User: One glutamate on a helix of my target has three binder side chains resting against it. The target is a nucleoside diphosphate kinase-like domain-containing protein from Actinomycetes.

Target sequence: MATLDWSTLTRSQTKRDLYARETYFREGLCDAEEALGAGGLATVLRDTALLMVKPDGLAAGKLPPVLEYLTEHGFTPVAVREFRFQPFHWRELWRYQLTSATLDRLAVNESLLGAGPALFLLLRGEPGHELPGTVRLSTLKGSATLEAQKPGTLRSLLGQPNRVLSYVHVADEPADLLRELGLLFDVPARRALLDSLACGALTAQDKDALDQALERFAAPTRSLASADALSRVAESVAAAAPGPAAESARHALQRMERGERIGWRAFLADLDAAGACPERWDLAVLGTYFIVYDEPGHPKVLANPEPESWKSDAGF

Starting 68-residue minibinder: MDDDDDFDSPESERDREDDADDDGGSSSGDPTTPEEEARRRRRRMRARMREVYGDIYEKILAALRRRR

Computed backbone of the complex, before any changes:
Amino acid sequence: MATLDWSTLTRSQTKRDLYARETYFREGLCDAEEALGAGGLATVLRDTALLMVKPDGLAAGKLPPVLEYLTEHGFTPVAVREFRFQPFHWRELWRYQLTSATLDRLAVNESLLGAGPALFLLLRGEPGHELPGTVRLSTLKGSATLEAQKPGTLRSLLGQPNRVLSYVHVADEPADLLRELGLLFDVPARRALLDSLACGALTAQDKDALDQALERFAAPTRSLASADALSRVAESVAAAAPGPAAESARHALQRMERGERIGWRAFLADLDAAGACPERWDLAVLGTYFIVYDEPGHPKVLANPEPESWKSDAGF
Amino acid sequence: MDDDDDFDSPESERDREDDADDDGGSSSGDPTTPEEEARRRRRRMRARMREVYGDIYEKILAALRRRR
């Protein structure tokens, strides 16, 4: 077993302590060592980044501007796959971030992340950059918090409408890239992705996945506007049987129309009791606008990335 | 998924100015105006996209052109 230099993987002691014992990270690392060779792993991993265009990003037609941005900033795809979230995927992917989320936020994630496909990309960054490719792309991605977004970041240029509809996911550090490979893909699929990475260029399978994604998603296929989602969900409630649950659902919609946040799980229970059947996409989009996101007193387990810790050895 | 941290833009944009697109069709031959610099930058970026994506590039370009 090769000696692992954790300083090349993460600058977070907490992340090191958690990931060293995780099956996801351990399997991801093992398969990466086998595919890339122990002597080459650190260099390739340093230059590699991971980006997923989430279901909201594909549905909003954001794939072409994401690809343009990546090219502009020196990132070249070396593997491409369609991905579909199962419920355990997003729970484990954000296990250490979602500790701060309300149960209403988790219910919205349940609706949103399974509503359609995502597109997974492994990317080669510029060799010799002062930052690992993951850290650099995480910085370029920008904050999901609209008030904290800097001009010129990807999320700012894509016109992110609210904190949840953030369009893209990236691995924050090299350790996250390995963990996410071990989490999101079974052994054969993970090995195929690592083989594409070792080749350093898109295979026919990768090009086919990208071509099909562009055929389906180059233009918007769904509205992400709160007004459109509100209108269509209200139609579903109006069509439902009269009764106390339908009345309660209409009251919640009126509150959302005034810009108020509502108890989302209670709203979903009222829809079910009323027999209202809005489309999953409309319900998911609506929920992203009108909920409380953060549970007071419940911090994230892992802090946001600190790119300054990677910029110089003098930073120690 | 949610980031509150402040993110700084890297200086990677300067590295792209070394691309071989300097001969790209400038009408004045003087790249000093902001409009000329923007046009040269777009040409270099399109050339990179074509190199990276090959035949798929035309689908990407068509989609970008349709957006407003």
């Amino acid at each position: 077993m090769a000696t692992l230099d954790w300083s090349t993987l993460t600058r977070s002691q907490t992340k090191r302590d958690l990931y060293a014992r995780e099956t996801y990270f351990r399997e991801g690392l093992c398969d990466a060592e086998e595919a890339l060779g122990a002597g080459g792993l650190a260099t390739v991993l340093r230059d590699t980044a991971l980006l997923m265009v989430k279901p909201d990003g594909l549905a909003a037609g954001k794939l072409p501007p994401v690809l343009e941005y990546l090219t502009e900033h020196g990132f070249t795809p070396v593997a491409v796959r369609e991905f579909r979230f199962q419920p355990f995927h997003w729970r484990e992917l954000w296990r250490y971030q979602l500790t701060s989320a309300t149960l209403d936020r988790l219910a919205v994630n349940e609706s949103l992340l399974g509503a359609g496909p995502a597109l997974f990309l492994l990317l080669r960054g510029e060799p010799g950059h002062e930052l690992p490719g993951t850290v650099r792309l995480s910085t370029l991605k920008g904050s999901a918090t609209l008030e904290a977004q800097k001009p010129g970041t990807l999320r700012s240029l894509l016109g992110q409408p609210n904190r949840v509809l953030s369009y893209v996911h990236v691995a924050d550090e090299p350790a996250d890239l390995l963990r996410e490979l071990g989490l999101l893909f079974d052994v054969p699929a993970r090995r195929a992705l690592l083989d594409s990475l070792a080749c350093g260029a898109l295979t026919a399978q990768d090009k086919d996945a990208l071509d099909q994604a562009l055929e389906r998603f180059a233009a918007p296929t769904r509205s992400l506007a709160s007004a459109d989602a509100l209108s269509r969900v209200a139609e579903s409630v109006a069509a439902a049987a009269p009764g106390p649950a339908a009345e309660s659902a209409r009251h919640a919609l009126q509150r959302m129309e005034r810009g108020e946040r509502i108890g989302w799980r209670a709203f979903l229970a009222d829809l079910d009791a009323a027999g209202a059947c809005p489309e999953r996409w409309d319900l998911a989009v609506l929920g992203t606008y009108f909920i409380v996101y953060d549970e007071p007193g419940h911090p994230k387990v892992l802090a946001n990335p600190e790119p300054e810790s990677w910029k110089s050895d003098a930073g120690f | 998924m949610d980031d509150d941290d402040d993110f700084d833009s890297p200086e990677s944009e300067r590295d792209r100015e070394d691309d071989a697109d300097d001969d790209g069709g400038s009408s004045s031959g003087d790249p000093t105006t902001p409009e000329e610099e923007a046009r040269r930058r777009r040409r270099r970026m399109r050339a990179r996209m074509r190199e990276v994506y090959g035949d798929i590039y035309e689908k990407i370009l068509a989609a970008l052109r349709r957006r407003r």

Reply: That is target Glu68, met by binder Met45 and Met49 from helix 1 and Leu64 from helix 2. A long acidic loop precedes these helices. All structures and binding effects here are computed, not measured.

User: Binder Glu13, in the loop, has no stable partner; Arg67, in helix 2, hydrogen-bonds to target Gly61's backbone and touches Pro65 near Lys62. What is the expected outcome of glutamate 13 to glycine with arginine 67 to tyrosine?

Reply: Improved binding is predicted, making this mutant the incumbent. The binder repositions, and Tyr67 keeps target Pro65 while hydrogen-bonding to Lys62. Relieving repulsion between positive charges may help, though neither mutation is isolated.

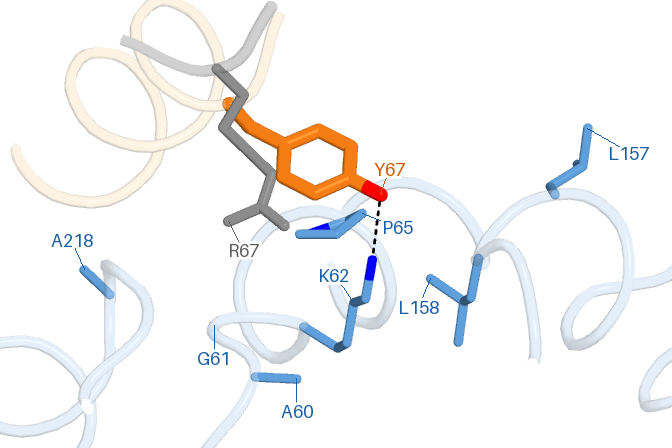
Arginine 67 to tyrosine, with the old side chain gray, the new orange, and target residues including Gly61, Lys62 and Pro65 blue. In every panel, a dashed line is a polar contact in that particular model; the text follows the consensus of the predictions, so the two can differ.

User: Loop residues Asp2 and Asp3 both pair with target Arg105. Would the mutant taking aspartates 2 and 3 to glutamine be expected to bind less well?

Reply: No, comparable binding is anticipated, and the incumbent stays. Neither glutamine finds a lasting partner, suggesting those salt bridges are dispensable.

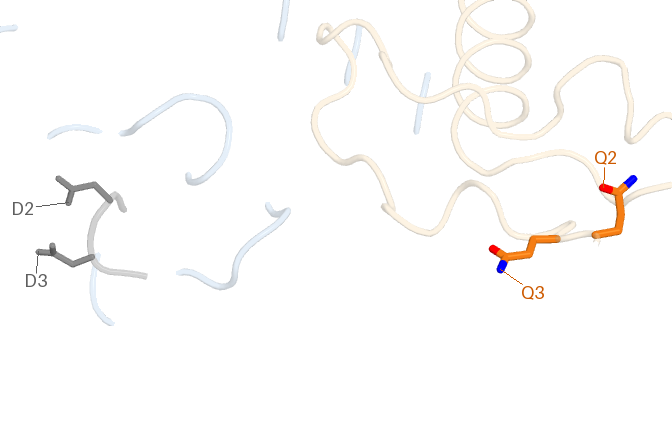
Aspartates 2 and 3 to glutamine, the old binder overlaid on the new pose, with no target residue nearby.

User: In the loop, Phe7 lies against target Ser100, Ala101, Arg163, Asp294 and Lys300, while Ser28 is free. What would you expect phenylalanine 7 to aspartate with serine 28 to aspartate to do to binding?

Reply: Probably nothing. Asp7 only grazes target Lys300 and Asn304, and Asp28 stays free, so the ring's packing seems to contribute little.

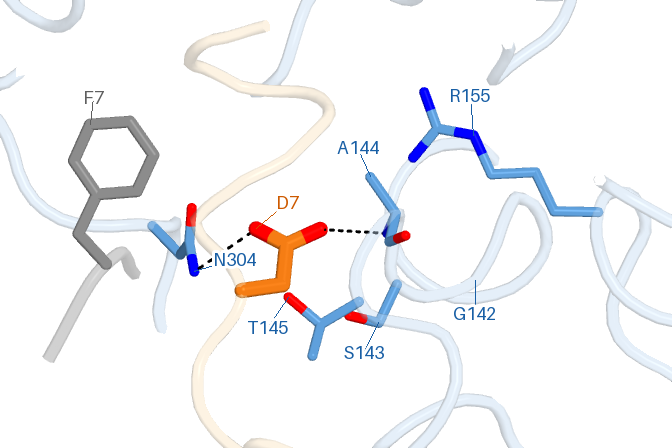
Phenylalanine 7 to aspartate, overlaid near target Ser143, Ala144, Arg155 and Asn304.

User: Loop Asp15 rests against target Lys150. What is the expected affinity change for aspartate 15 to asparagine?

Reply: None to speak of is predicted. Asn15 has no lasting partner, and binder Asp2 meets target Trp94 as the pose moves. The Lys150 contact seems either minor or easily replaced.

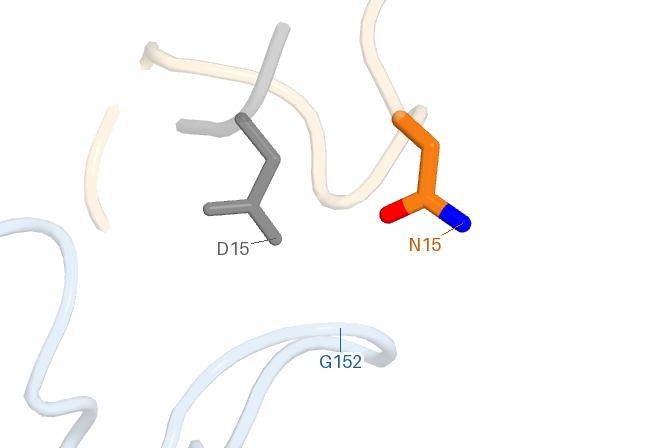
Aspartate 15 to asparagine, overlaid near target Gly152.

User: Val52, in helix 1, touches target Thr76; Tyr67 meets Lys62 and Pro65. Would valine 52 to isoleucine with tyrosine 67 to glutamine hurt predicted binding?

Reply: No, it's predicted to help, so both carry forward. Ile52 additionally reaches target Thr71, and Gln67 hydrogen-bonds to the backbones of Gly61 and Ala218. In the shifted pose, binder Ile60 and Ala63 also gain packing. Fuller contact, the amide's bonds or both could be responsible.

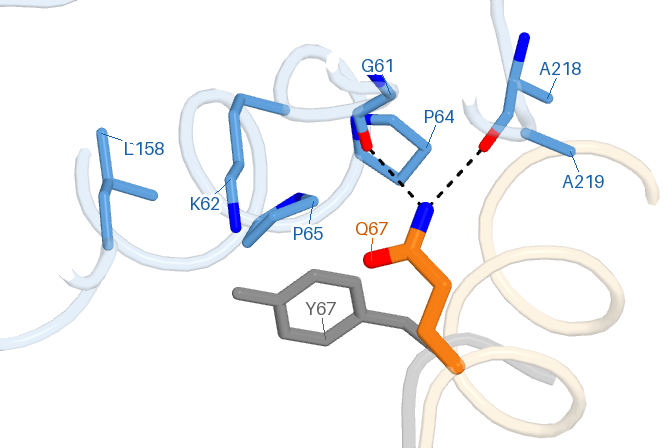
Tyrosine 67 to glutamine beside target Gly61, Lys62, Pro65 and Ala218.

User: Loop Asp8 brushes target Ser143, and Leu64 sits on Pro64, Pro65 and Glu68. Is aspartate 8 to glutamine with leucine 64 to tyrosine expected to strengthen, weaken or preserve binding?

Reply: It weakens it greatly, by this estimate. Gln8 skims target Thr139 and Lys150; Tyr64 keeps leucine's partners and adds a hydrogen bond to Glu68. The ring may be too bulky beside the prolines, but the contacts alone don't explain the loss.

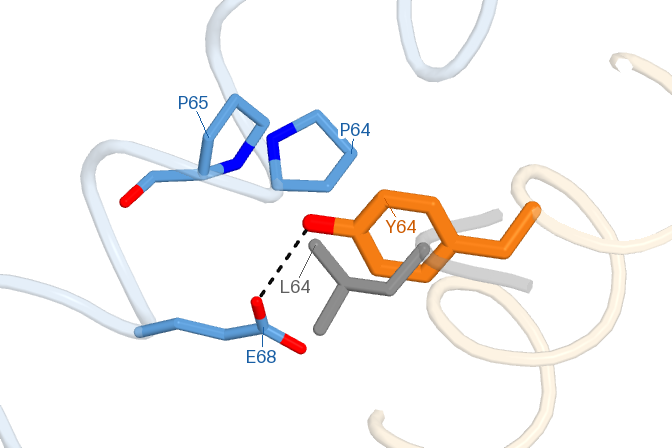
Leucine 64 to tyrosine against target Pro64, Pro65 and Glu68.

User: Ile60, in helix 2, contacts target Pro64, Leu67 and Leu214; Gln67 bonds to the target backbone. What outcome is expected from isoleucine 60 to valine with glutamine 67 to isoleucine?

Reply: Greatly diminished binding is predicted. Val60 retains only target Leu214, and Ile67 rests on Pro65 without the hydrogen bonds. An underfilled hydrophobic patch is a plausible cause, though both mutations may contribute.

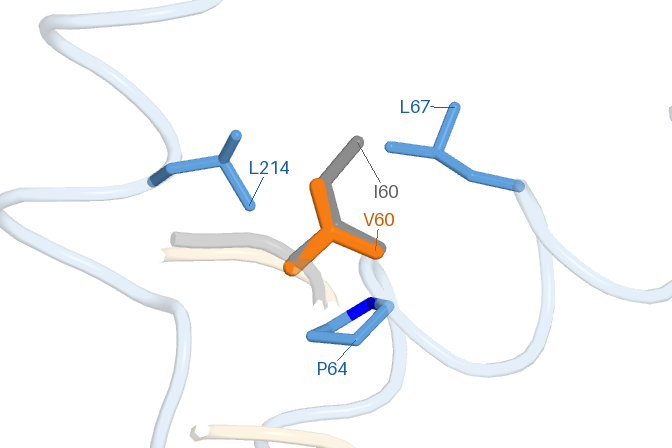
Isoleucine 60 to valine beside target Pro64, Leu67 and Leu214.

User: In the incumbent's loop, Asp2 pairs with target Arg155 and Phe7 grazes Asn304. Would the mutant combining aspartate 2 to tyrosine with phenylalanine 7 to valine be expected to bind less well?

Reply: No, comparable binding is expected. Tyr2 settles against target Gln97, Leu98, Arg105 and Lys300, while Val7 is unengaged. Losses elsewhere, including binder Asp5's hold on target Ala144, may offset the new packing.

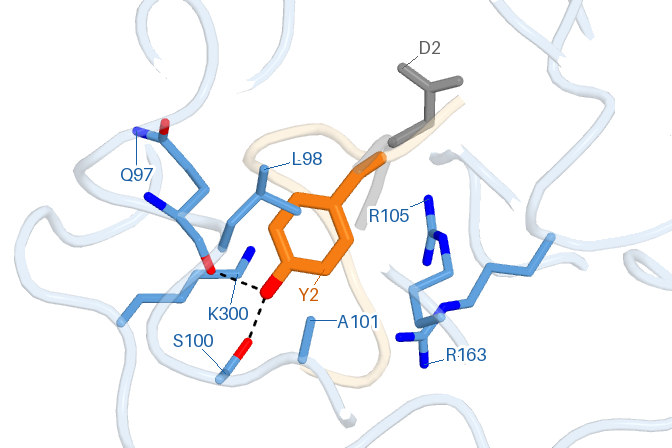
Aspartate 2 to tyrosine among target Gln97, Leu98, Arg105 and Lys300.

User: Tyr53, in helix 1, nestles against target Leu67, Pro77 and Leu210. What would you expect from tyrosine 53 to tryptophan, together with phenylalanine 7 to leucine beside target Asn304?

Reply: Binding is predicted to weaken sharply. The mutant cannot be placed reliably, so its contacts are unknown. Since other replacements of Phe7 are tolerated, an oversized tryptophan is the likelier cause.

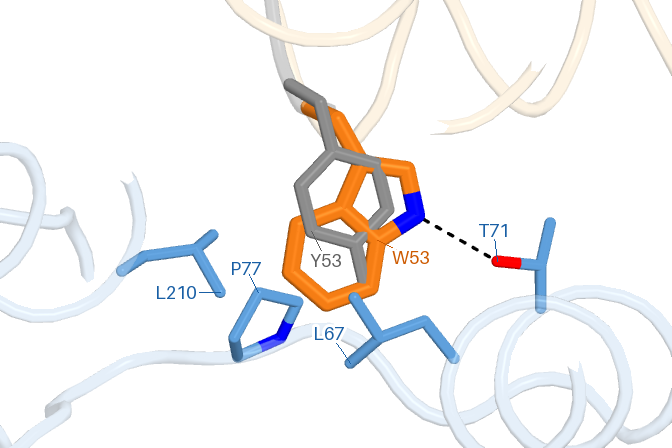
Tyrosine 53 to tryptophan with target Leu67, Thr71, Pro77 and Leu210.

User: Ile52 touches target Thr71 and Thr76; Ile56, in helix 2, touches Lys207 and Leu210. What affinity change is expected for isoleucine 52 to tyrosine with isoleucine 56 to threonine?

Reply: A large predicted decrease. Tyr52 keeps the same partners, while Thr56 loses target Lys207 and hydrogen-bonds to Asp211, which loses its salt bridge with binder Lys59. Crowding at 52 or lost hydrophobic surface at 56 could unsettle the helices.

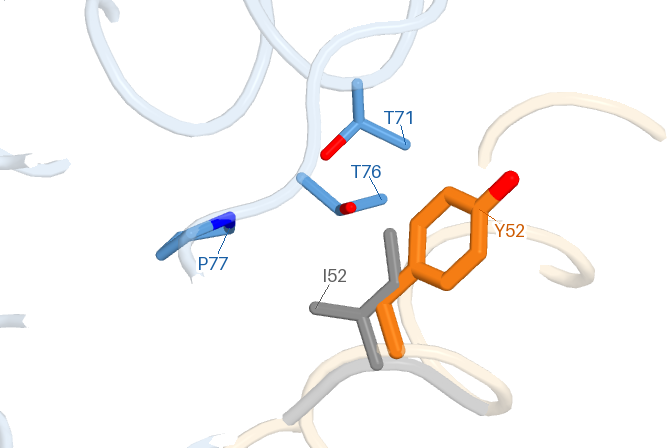
Isoleucine 52 to tyrosine beside target Thr71, Thr76 and Pro77.

User: Loop Asp4 pairs with target Lys141 near Asp172, and Gln67 bonds to Gly61 and Ala218. Would aspartate 4 to methionine with glutamine 67 to methionine hurt?

Reply: No, no real effect is predicted. Met4 contacts target Gln97, Leu98, Arg105 and Lys300; Met67 lies on Pro65. Either new packing compensates or glutamine's hydrogen bonds are not essential.

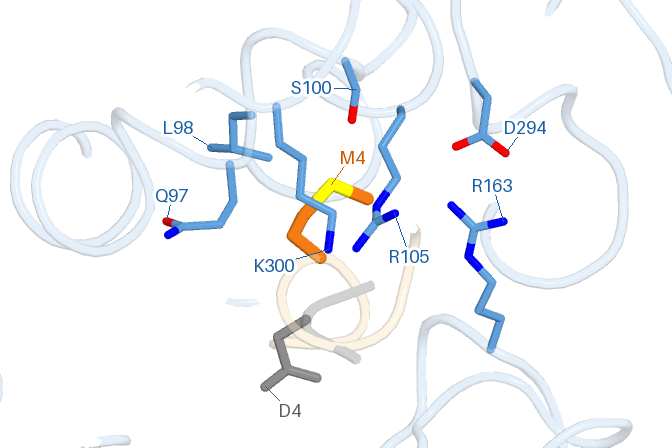
Aspartate 4 to methionine among target Gln97, Leu98, Arg105 and Lys300.

User: Loop Glu11 touches target Leu140; Ala63, in helix 2, meets Pro64 and Ala218. What is your best estimate for glutamate 11 to glutamine with alanine 63 to tyrosine?

Reply: It weakens binding, by this prediction. Gln11 merely brushes target Lys150, Tyr63 gains no partners, and binder Asp5 loses its hydrogen bond to target Ala144. Position 63 may suit a small side chain, though this pair cannot establish that.

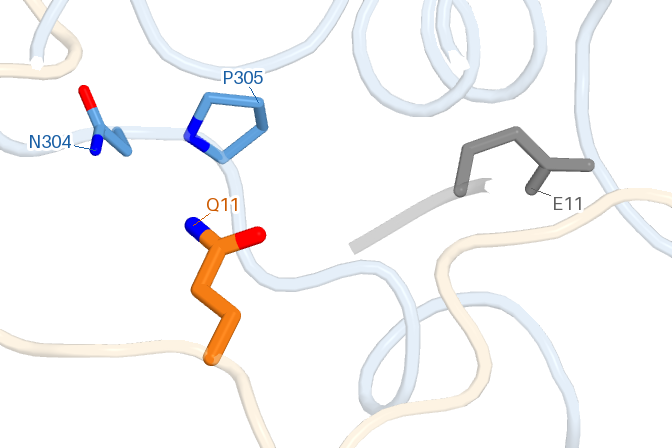
Glutamate 11 to glutamine, overlaid near target Asn304 and Pro305.

User: Phe7 skims target Asn304, and Ile56 leans on Lys207 and Leu210. What is the expected outcome of phenylalanine 7 to aspartate with isoleucine 56 to leucine?

Reply: Binding is predicted to stay about the same. Asp7 grazes target Lys300, and Leu56 meets Leu210 and Asp211, presumably supplying similar hydrophobic bulk.

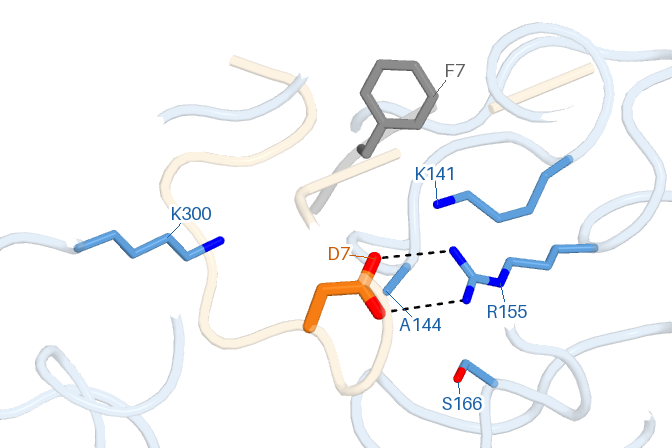
Phenylalanine 7 to aspartate, overlaid near target Lys141, Arg155 and Lys300.

User: Met45 lies across target Glu68, Thr71 and Glu72. Would the methionine 45 to leucine mutant be expected to bind less well?

Reply: No, better binding is expected, and this becomes the incumbent. Leu45 has the same partners, and binder Asp5 loses contacts as the pose moves, so contacts don't explain the gain. Leucine favors helices and is less flexible, so it may cost less to hold in place.

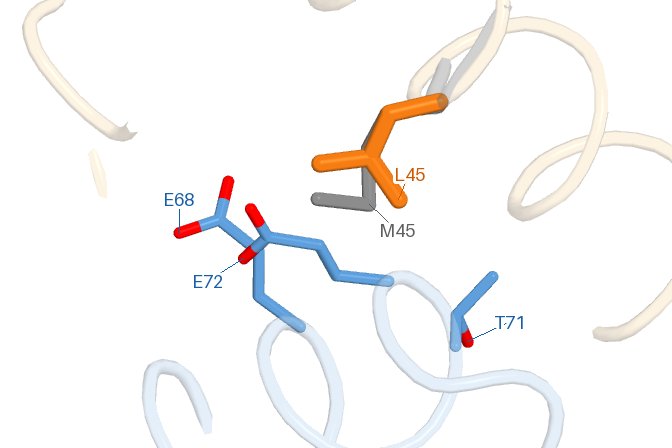
Methionine 45 to leucine against target Glu68, Thr71 and Glu72.

User: Loop Ala20 makes no lasting contact. What would you expect alanine 20 to glutamate to do to binding?

Reply: Probably nothing. Glu20 is equally unengaged, its charge likely left in solvent.

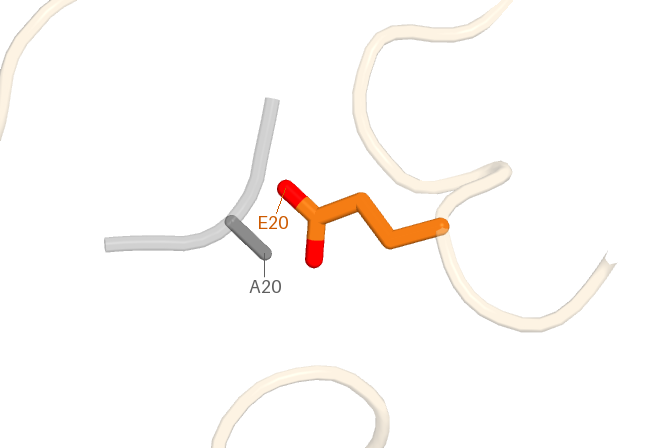
Alanine 20 to glutamate, overlaid with no target residue nearby.

User: Ile56 now touches target Lys207, Leu210 and Asp211. What affinity change is expected for isoleucine 56 to leucine alone?

Reply: Essentially none is predicted. Leu56 gives up target Lys207, and binder Arg68 loses a salt bridge to target Glu68. Keeping nonpolar bulk against Leu210 and Asp211 apparently suffices.

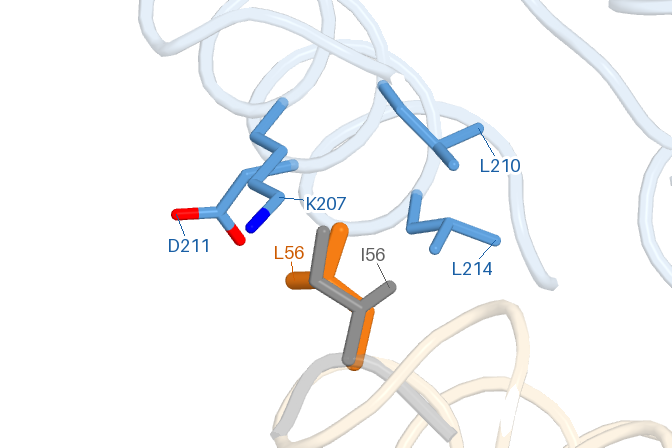
Isoleucine 56 to leucine beside target Lys207, Leu210, Asp211 and Leu214.

User: Loop Glu11 now brushes target Thr139 and Lys150, and Ile56 sits as before. Would glutamate 11 to phenylalanine with isoleucine 56 to leucine hurt?

Reply: No, it's predicted to make no real difference. Phe11 finds no stable partner, and Leu56 again meets target Leu210 and Asp211, so neither seems to add anything.

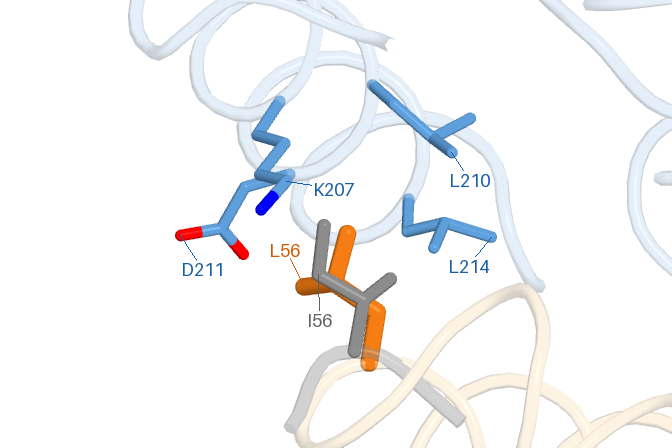
Isoleucine 56 to leucine in the double mutant, with target Lys207, Leu210, Asp211 and Leu214.

User: Which design is best overall, and what does this target want?

Reply: The incumbent, predicted to bind far better than the start, with a confidently modelled interface. It carries glutamate 13 to glycine, methionine 45 to leucine, valine 52 to isoleucine and arginine 67 to glutamine.

Final sequence: MDDDDDFDSPESGRDREDDADDDGGSSSGDPTTPEEEARRRRRRLRARMREIYGDIYEKILAALRRQR

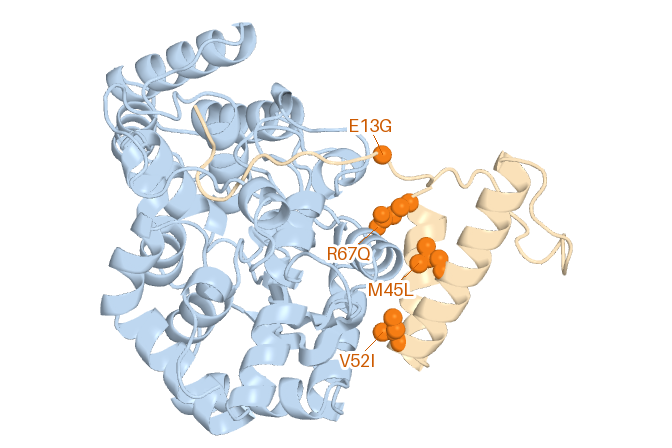
The final complex, target pale blue and binder pale orange, with side chains differing from the start as orange spheres.

The predictions favor two helices presenting closely fitted, mostly hydrophobic side chains. In helix 1, that means Leu45 and Met49 against target Glu68 and Thr71, Ile52 against Thr71 and Thr76, and Tyr53 against Leu67, Pro77 and Leu210. Only leucine 45's benefit is isolated.

In helix 2, they favor isoleucine or leucine at 56 on target Leu210, Lys59 paired with target Asp211, and Ile60, Ala63 and Leu64 around target Pro64. Binder position 67 appears to suit an uncharged residue, such as glutamine reaching the target backbone.

They discourage larger aromatics at 52, 53, 63 and 64, threonine at 56 and valine at 60, although each warning comes from a double mutant. The acidic loop keeps changing partners, and mutations confined to it bring no predicted gain.